# Editing a minibinder against a Treponema DUF6848 protein

The target is a DUF6848 domain-containing protein from Treponema.

Target sequence: MTLEKAKIEELKTKYPQGIFEGAIDFTTTENTTEQVEFIYRKPVIADMESYSKAAQKNPITANLNLIQSLIVHPEPAPIITQLRDYPAAYSRFVDDVISPFFGANVAVRSRKL

Starting binder sequence: SEEDDEGLTEEELMKRELIQTLGRLAYTAQRIAQAIDAGDEEEEERLQKLFRRFLAIYERQLAELNQ

Co-folded model of the target and the binder:
């Protein structure tokens, strides 16, 4: 974890349902591994409703919109760009972050903060 | 305090089912993206139909939760 304790406590206060640390490793075109670290929250009912509306139009956009909404640190836009560009990273995020909402300890190097 | 199915409220069980369906939708959308990248139009069409079936279940689950 690279964030200061004060920032983590600020995010815990803002998101009392819990925040989680995640990381995704992906291989660039030059065969180097890059890691993206982020903090995310659990979806709430409003997120579920927004997903339904987006999914009626485009399933891929719905996934990316959901991911963007769940990432609370750092700013999500660069991460979303990487997920669009790297299908393996996108797949990993879906499998490790989106799918296991019931278990805080299921994602790759994910843990409840 | 509600750590198993016997201890969960009806609302908690409905939220759990909704999240499980969301997971299936998200996975299916991932596979749609992969089919598009591979140029596999037949697989994409199959996955789009599957996604719509799960979406109908998801929308029903949302409606029940909001009542």
């Amino acid at each position: 974890m690279t964030l200061e304790k004060a920032k983590i406590e600020e995010l815990k206060t803002k998101y009392p349902q819990g925040i989680f640390e995640g990381a995704i490793d992906f291989t660039t075109t030059e065969n180097t591994t890059e890691q993206v670290e982020f903090i995310y929250r659990k979806p709430v009912i409003a997120d579920m409703e927004s997903y339904s509306k987006a999914a009626q139009k485009n399933p891929i956009t719905a996934n990316l919109n959901l991911i963007q909404s769940l990432i609370v640190h750092p700013e999500p836009a660069p991460i979303i760009t990487q997920l669009r560009d790297y299908p393996a990273a996108y797949s990993r995020f879906v499998d490790d972050v989106i799918s296991p909402f019931f278990g805080a300890n299921v994602a790759v190097r994910s843990r409840k903060l | 305090s509600e750590e198993d199915d016997e201890g969960l409220t009806e609302e908690e069980l409905m939220k759990r089912e909704l999240i499980q369906t969301l997971g299936r939708l998200a996975y299916t959308a991932q596979r749609i993206a992969q089919a598009i990248d591979a140029g596999d139009e037949e697989e994409e069409e199959r996955l789009q139909k599957l996604f719509r079936r799960f979406l109908a279940i998801y929308e029903r689950q949302l409606a029940e939760l909001n009542q």

All structures and outcomes here come from computed predictions, not measurements.

## R16Y+L55A

The model estimates that R16Y+L55A greatly diminishes binding relative to the starting design, which remains the reference. Binder Arg16 has no stable target contact, while binder Leu55, on helix 2, rests against target Ala55 and Gln56. Losing that packing may be the cost, but the variant cannot be placed reliably, so its contacts are unknown.

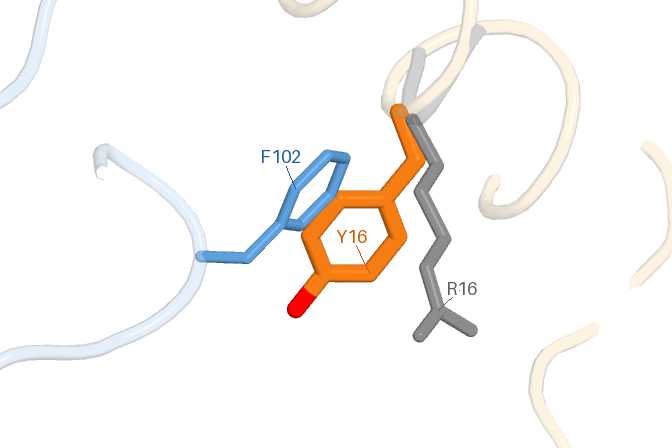
R16Y overlaid on the earlier design's pose near target Phe102, with the old side chain gray, the new one orange and the target blue. Here and below, any dashes link polar atoms that lie close in one sampled model; the description keeps to bonds found in a majority of the models.

## A26I+Q30K

After A26I+Q30K, predicted affinity is higher. On binder helix 1, Ile26 keeps alanine's backbone hydrogen bond to target Asn63 and extends its packing from Ile98 to Tyr51, Leu66 and Phe102. Binder Lys30 trades glutamine's hydrogen bond to target Ser91 for a salt bridge with Asp95, and also reaches Val94. Fuller hydrophobic packing, charge pairing or both could explain the gain. This variant becomes the reference.

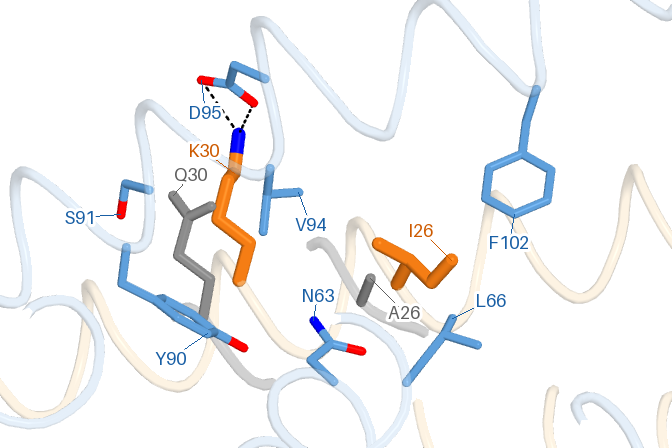
A26I and Q30K with target Asn63, Leu66, Tyr90, Ser91, Val94, Asp95 and Phe102.

## K30H+L62Q

In predicted binding, the K30H+L62Q variant is severely impaired. Binder His30, shorter than lysine and mostly uncharged, loses target Tyr90 and the Asp95 salt bridge. Binder Gln62 replaces leucine's packing against target Met48 and Glu49 with a hydrogen bond to the Met48 backbone. Either loss could matter, and neither edit is kept.

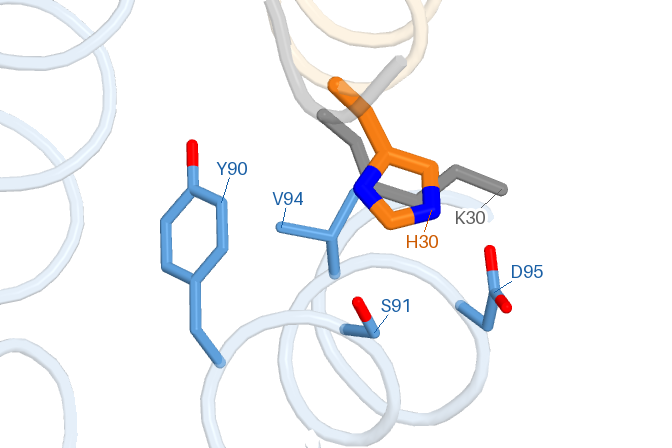
K30H with target Tyr90, Ser91, Val94 and Asp95.

## F51N+Y58M

The computed effect of F51N+Y58M is unfavorable for binding. On binder helix 2, Phe51 spans target Ala55 and Pro59, whereas the small, polar Asn51 reaches only Pro59. Binder Met58 retains target Ser52 but gives up tyrosine's packing against Met48 and Tyr51 and its hydrogen bond to the Met48 backbone. Removing both rings probably leaves this surface less well covered.

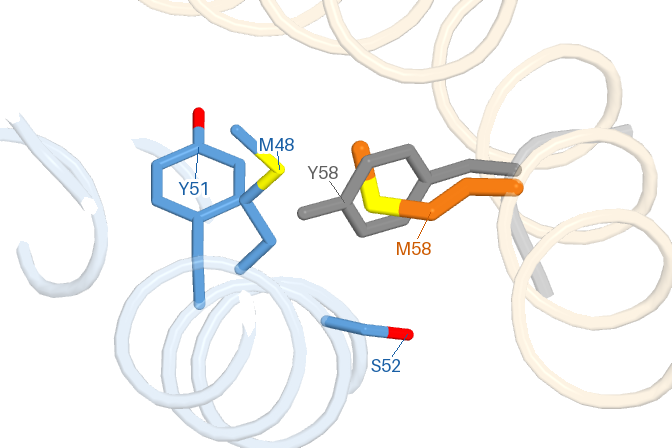
Y58M with target Met48, Tyr51 and Ser52.

## I26L+Y58M

Built from the reference, the I26L+Y58M variant is predicted to bind about as strongly. Binder Leu26 occupies the same hydrophobic patch as isoleucine. Binder Met58 again loses the hydrogen bond to target Met48, though here it touches Tyr51 as well as Ser52. That bond seems dispensable, unless Leu26 offsets its loss. The reference stays.

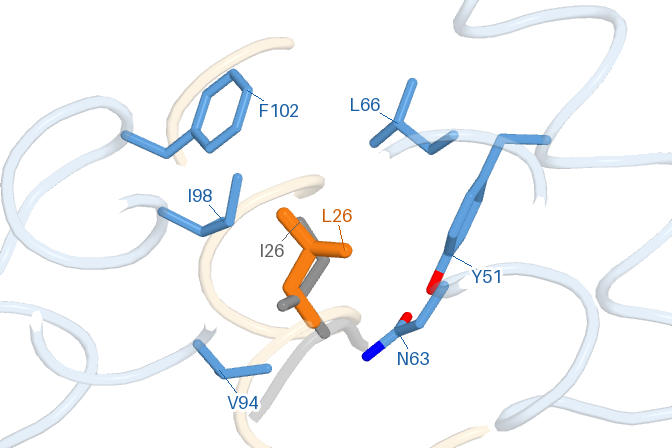
I26L with target Tyr51, Asn63, Leu66, Val94, Ile98 and Phe102.

## Q34S+F51L

Against the target, Q34S+F51L is predicted to perform far worse than the reference. Binder Ser34, apparently too short, loses glutamine's hydrogen bond to target Ser91. Binder Leu51 keeps target Pro59 but not Ala55, and binder Ile32 also slips off Pro59. With both helices losing contacts, the cost cannot be assigned to one edit.

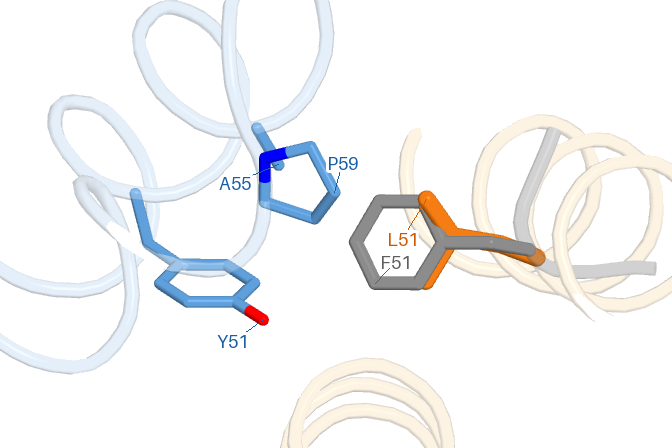
F51L with target Tyr51, Ala55 and Pro59.

## L55Q+L65E

The model estimates that L55Q+L65E leaves binding essentially unchanged. Binder Gln55 still lies against target Ala55, although leucine's contact with Gln56 is gone. Binder Glu65, near the end of helix 2, drops leucine's contact with target Ile45. Both positions appear to tolerate long polar side chains, but the edits are not carried forward.

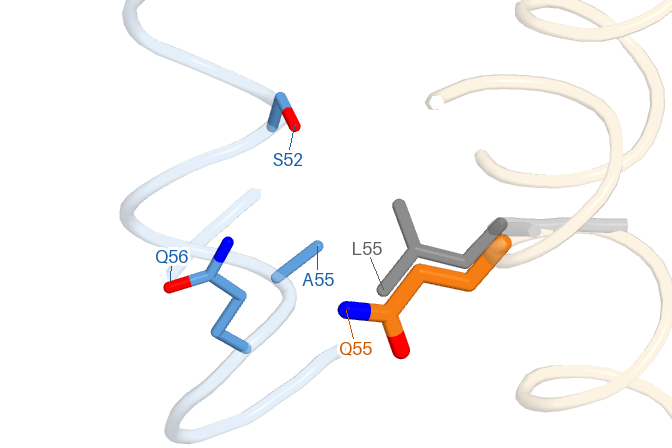
L55Q with target Ser52, Ala55 and Gln56.

## F51M

After F51M, predicted affinity is lower. Binder Met51 touches target Pro59 but loses Ala55. This lone edit shows that the position matters in its own right. Since methionine is also hydrophobic, the advantage of phenylalanine plausibly lies in its flat, rigid ring, a shape that often sits well against proline.

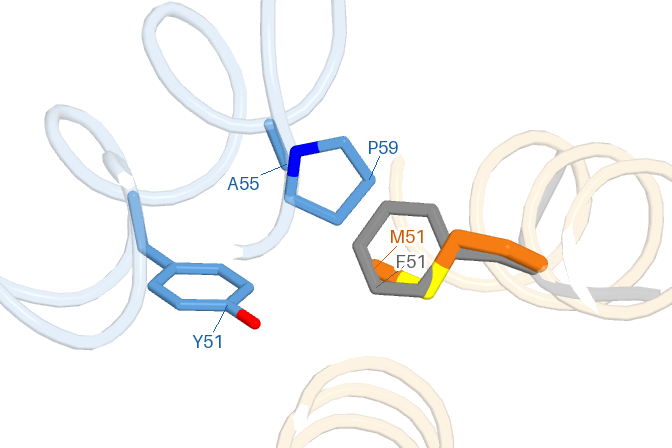
F51M with target Tyr51, Ala55 and Pro59.

## L25V+L55A

As modelled, binding of the L25V+L55A variant is badly impaired. Binder Val25 preserves leucine's contact with target Tyr51, while binder Ala55 no longer reaches target Ala55 or Gln56. Both variants carrying L55A fare poorly and the one with glutamine holds level, suggesting that the position needs length, though L55A is not isolated.

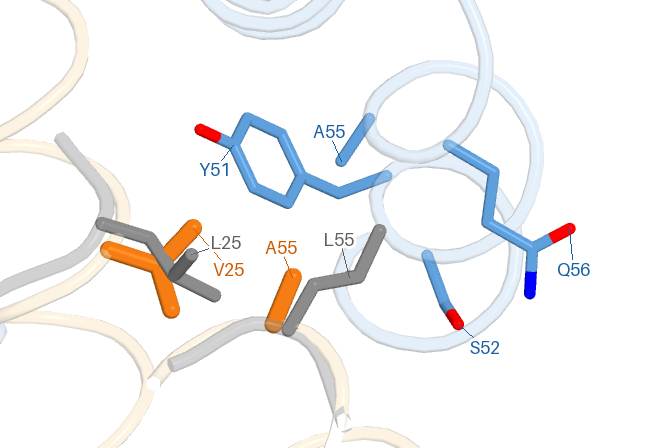
L25V and L55A with target Tyr51, Ser52, Ala55 and Gln56.

## F51L+L62S

For F51L+L62S, the predicted effect on binding is strongly unfavorable. Binder Leu51 again misses target Ala55. Binder Ser62 hydrogen-bonds to target Glu49 but gives up leucine's packing, and target Met48 also loses binder Leu18 and Tyr58. As with L62Q, a polar contact may be a poor substitute for covering that methionine, although F51L could share the blame.

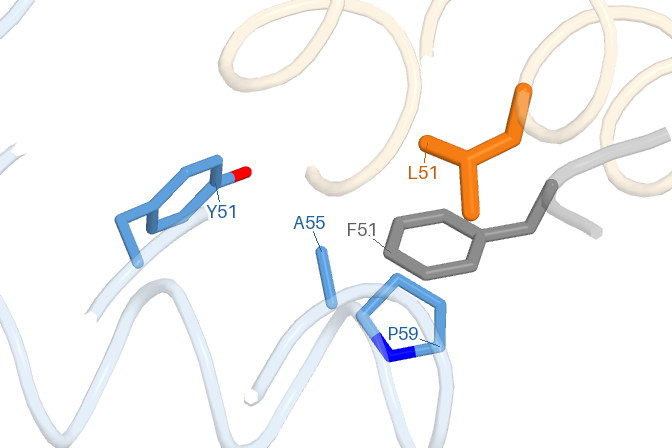
F51L with target Tyr51, Ala55 and Pro59.

## K30R+I32A

Made from the reference, K30R+I32A is expected to be a much weaker binder. Binder Arg30 keeps lysine's packing and the salt bridge to target Asp95, and gains a hydrogen bond to target Ser91 as binder Gln34 loses its own. Binder Ala32 loses isoleucine's hold on target Pro59 and Ile60, making that truncation the likelier cause.

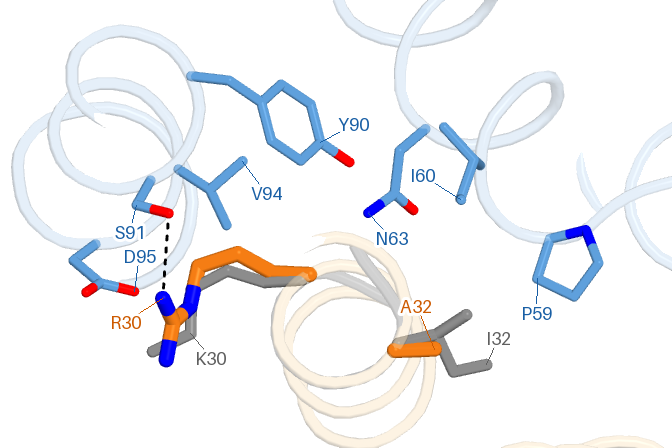
K30R and I32A with target Pro59, Ile60, Tyr90, Ser91, Val94 and Asp95.

## I19W

Against the target, I19W performs better than the reference in the prediction. On binder helix 1, Ile19 touches target Met48, Phe102 and Val106. Trp19 keeps Met48 and Phe102, exchanges Val106 for Pro43, and hydrogen-bonds to the backbone of target Phe101. The indole probably suits this site by combining a broad nonpolar face with a hydrogen-bond donor. This variant becomes the reference.

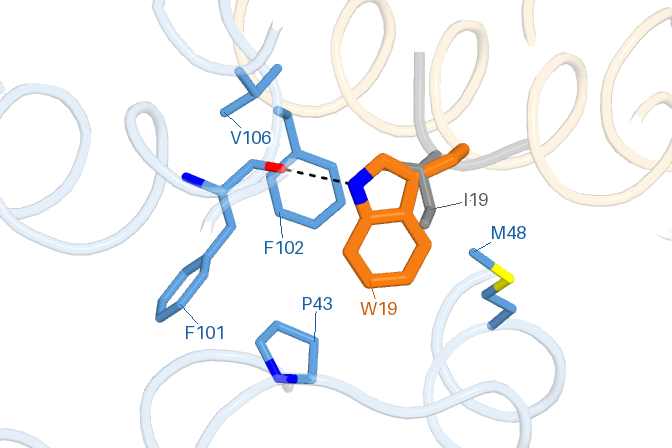
I19W with target Pro43, Met48, Phe101, Phe102 and Val106.

## Y27Q

After Y27Q, computed affinity is about the same. Binder Tyr27 has no lasting target contact, whereas Gln27 hydrogen-bonds to target Asp95 and Ser99. Such bonds may merely replace those the same groups would make with water. The edit is not kept.

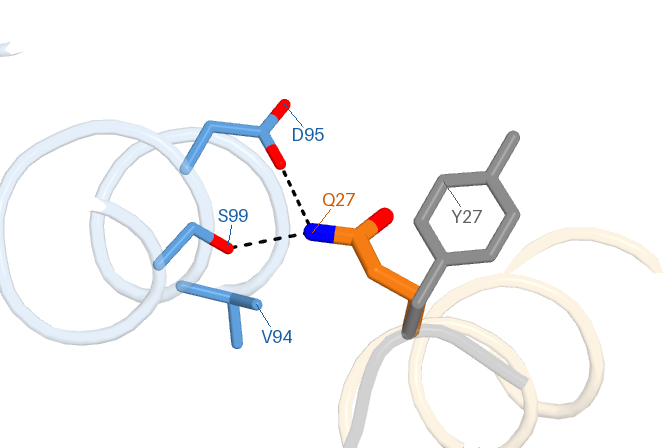
Y27Q with target Val94, Asp95 and Ser99.

## L18F+I32V

Binding-wise, the L18F+I32V variant is predicted to be heavily impaired. Binder Phe18 adds target Ile45 to leucine's Met48 contact, but neighboring binder Trp19 loses its hydrogen bond to target Phe101. Binder Val32 leaves target Pro59 and only grazes Ile60. The shorter side chain, echoing I32A, or a disturbed Trp19 could account for the drop.

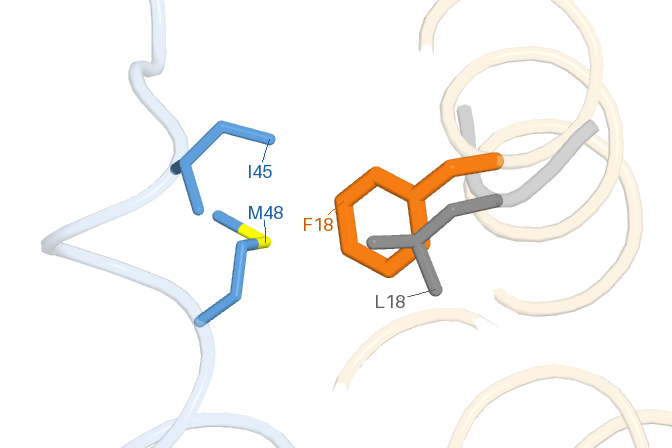
L18F with target Ile45 and Met48.

## L22W+F51H

The modelled effect of L22W+F51H is favorable for binding. On binder helix 1, Trp22 keeps leucine's contacts with target Met48, Tyr51 and Phe102 and adds Pro43, Val44, Asp47 and Leu66. Binder His51 touches target Pro59 and loses Ala55, like the other replacements there. The wider tryptophan packing may outweigh that loss, or histidine's flat ring may stand in adequately for phenylalanine. Both edits enter the reference.

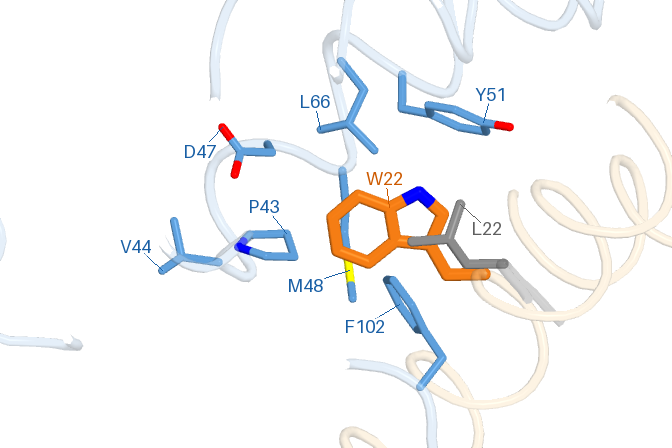
L22W with target Pro43, Val44, Asp47, Met48, Tyr51, Leu66 and Phe102.

## L18F+W22V

Derived from the new reference, L18F+W22V is predicted to be by far the weaker binder. Of tryptophan's partners, binder Val22 retains only target Met48 and Phe102, probably leaving the site underfilled. Binder Phe18 touches target Met48 just as leucine does, and binder Trp19 again loses its hydrogen bond to target Phe101, so L18F may contribute too. Neither edit is kept.

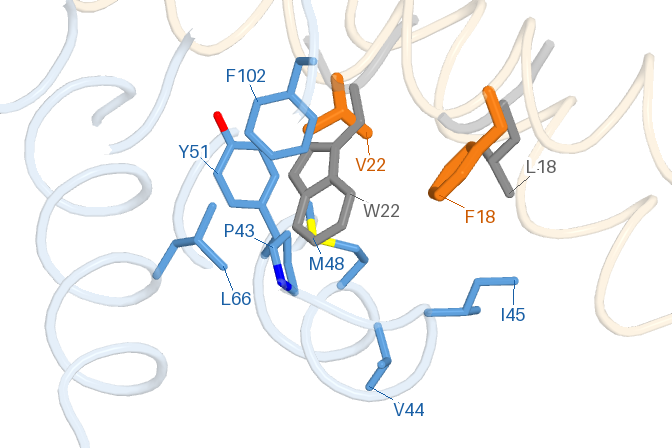
L18F and W22V with target Pro43, Val44, Ile45, Met48, Tyr51, Leu66 and Phe102.

## Final design: I19W+L22W+A26I+Q30K+F51H

The best design is predicted to bind far better than the start, and its interface is modelled with confidence.

Final sequence: SEEDDEGLTEEELMKRELWQTWGRLIYTAKRIAQAIDAGDEEEEERLQKLHRRFLAIYERQLAELNQ

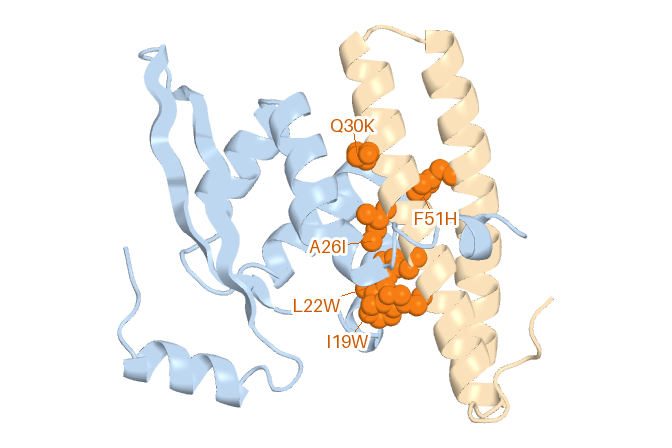
The final complex, with the target pale blue, the binder pale orange and side chains that differ from the start as orange spheres.

## What this target wants

The predictions favor large hydrophobic side chains on binder helix 1, facing target Pro43, Met48, Tyr51, Ile98 and Phe102: tryptophan at 19 and 22, and isoleucine or leucine at 26. They also favor a long, positive side chain at binder position 30 opposite target Asp95, binder Ile32 against target Pro59 and Ile60, and perhaps binder Gln34 reaching target Ser91. Among the gains, only that of I19W rests on a single edit.

On helix 2, the favored designs have a ring at 51 against target Pro59, leucine or glutamine at 55 against target Ala55, and leucine at 62 over target Met48. Binder positions 27 and 65 appear more permissive.

The predictions argue against shrinking binder positions 22, 32 or 55, placing phenylalanine at 18 or histidine at 30, removing the ring at 51, or making 62 polar, although most of this evidence comes from paired edits. Overall, they favor preserving and extending nonpolar packing over adding hydrogen bonds alone.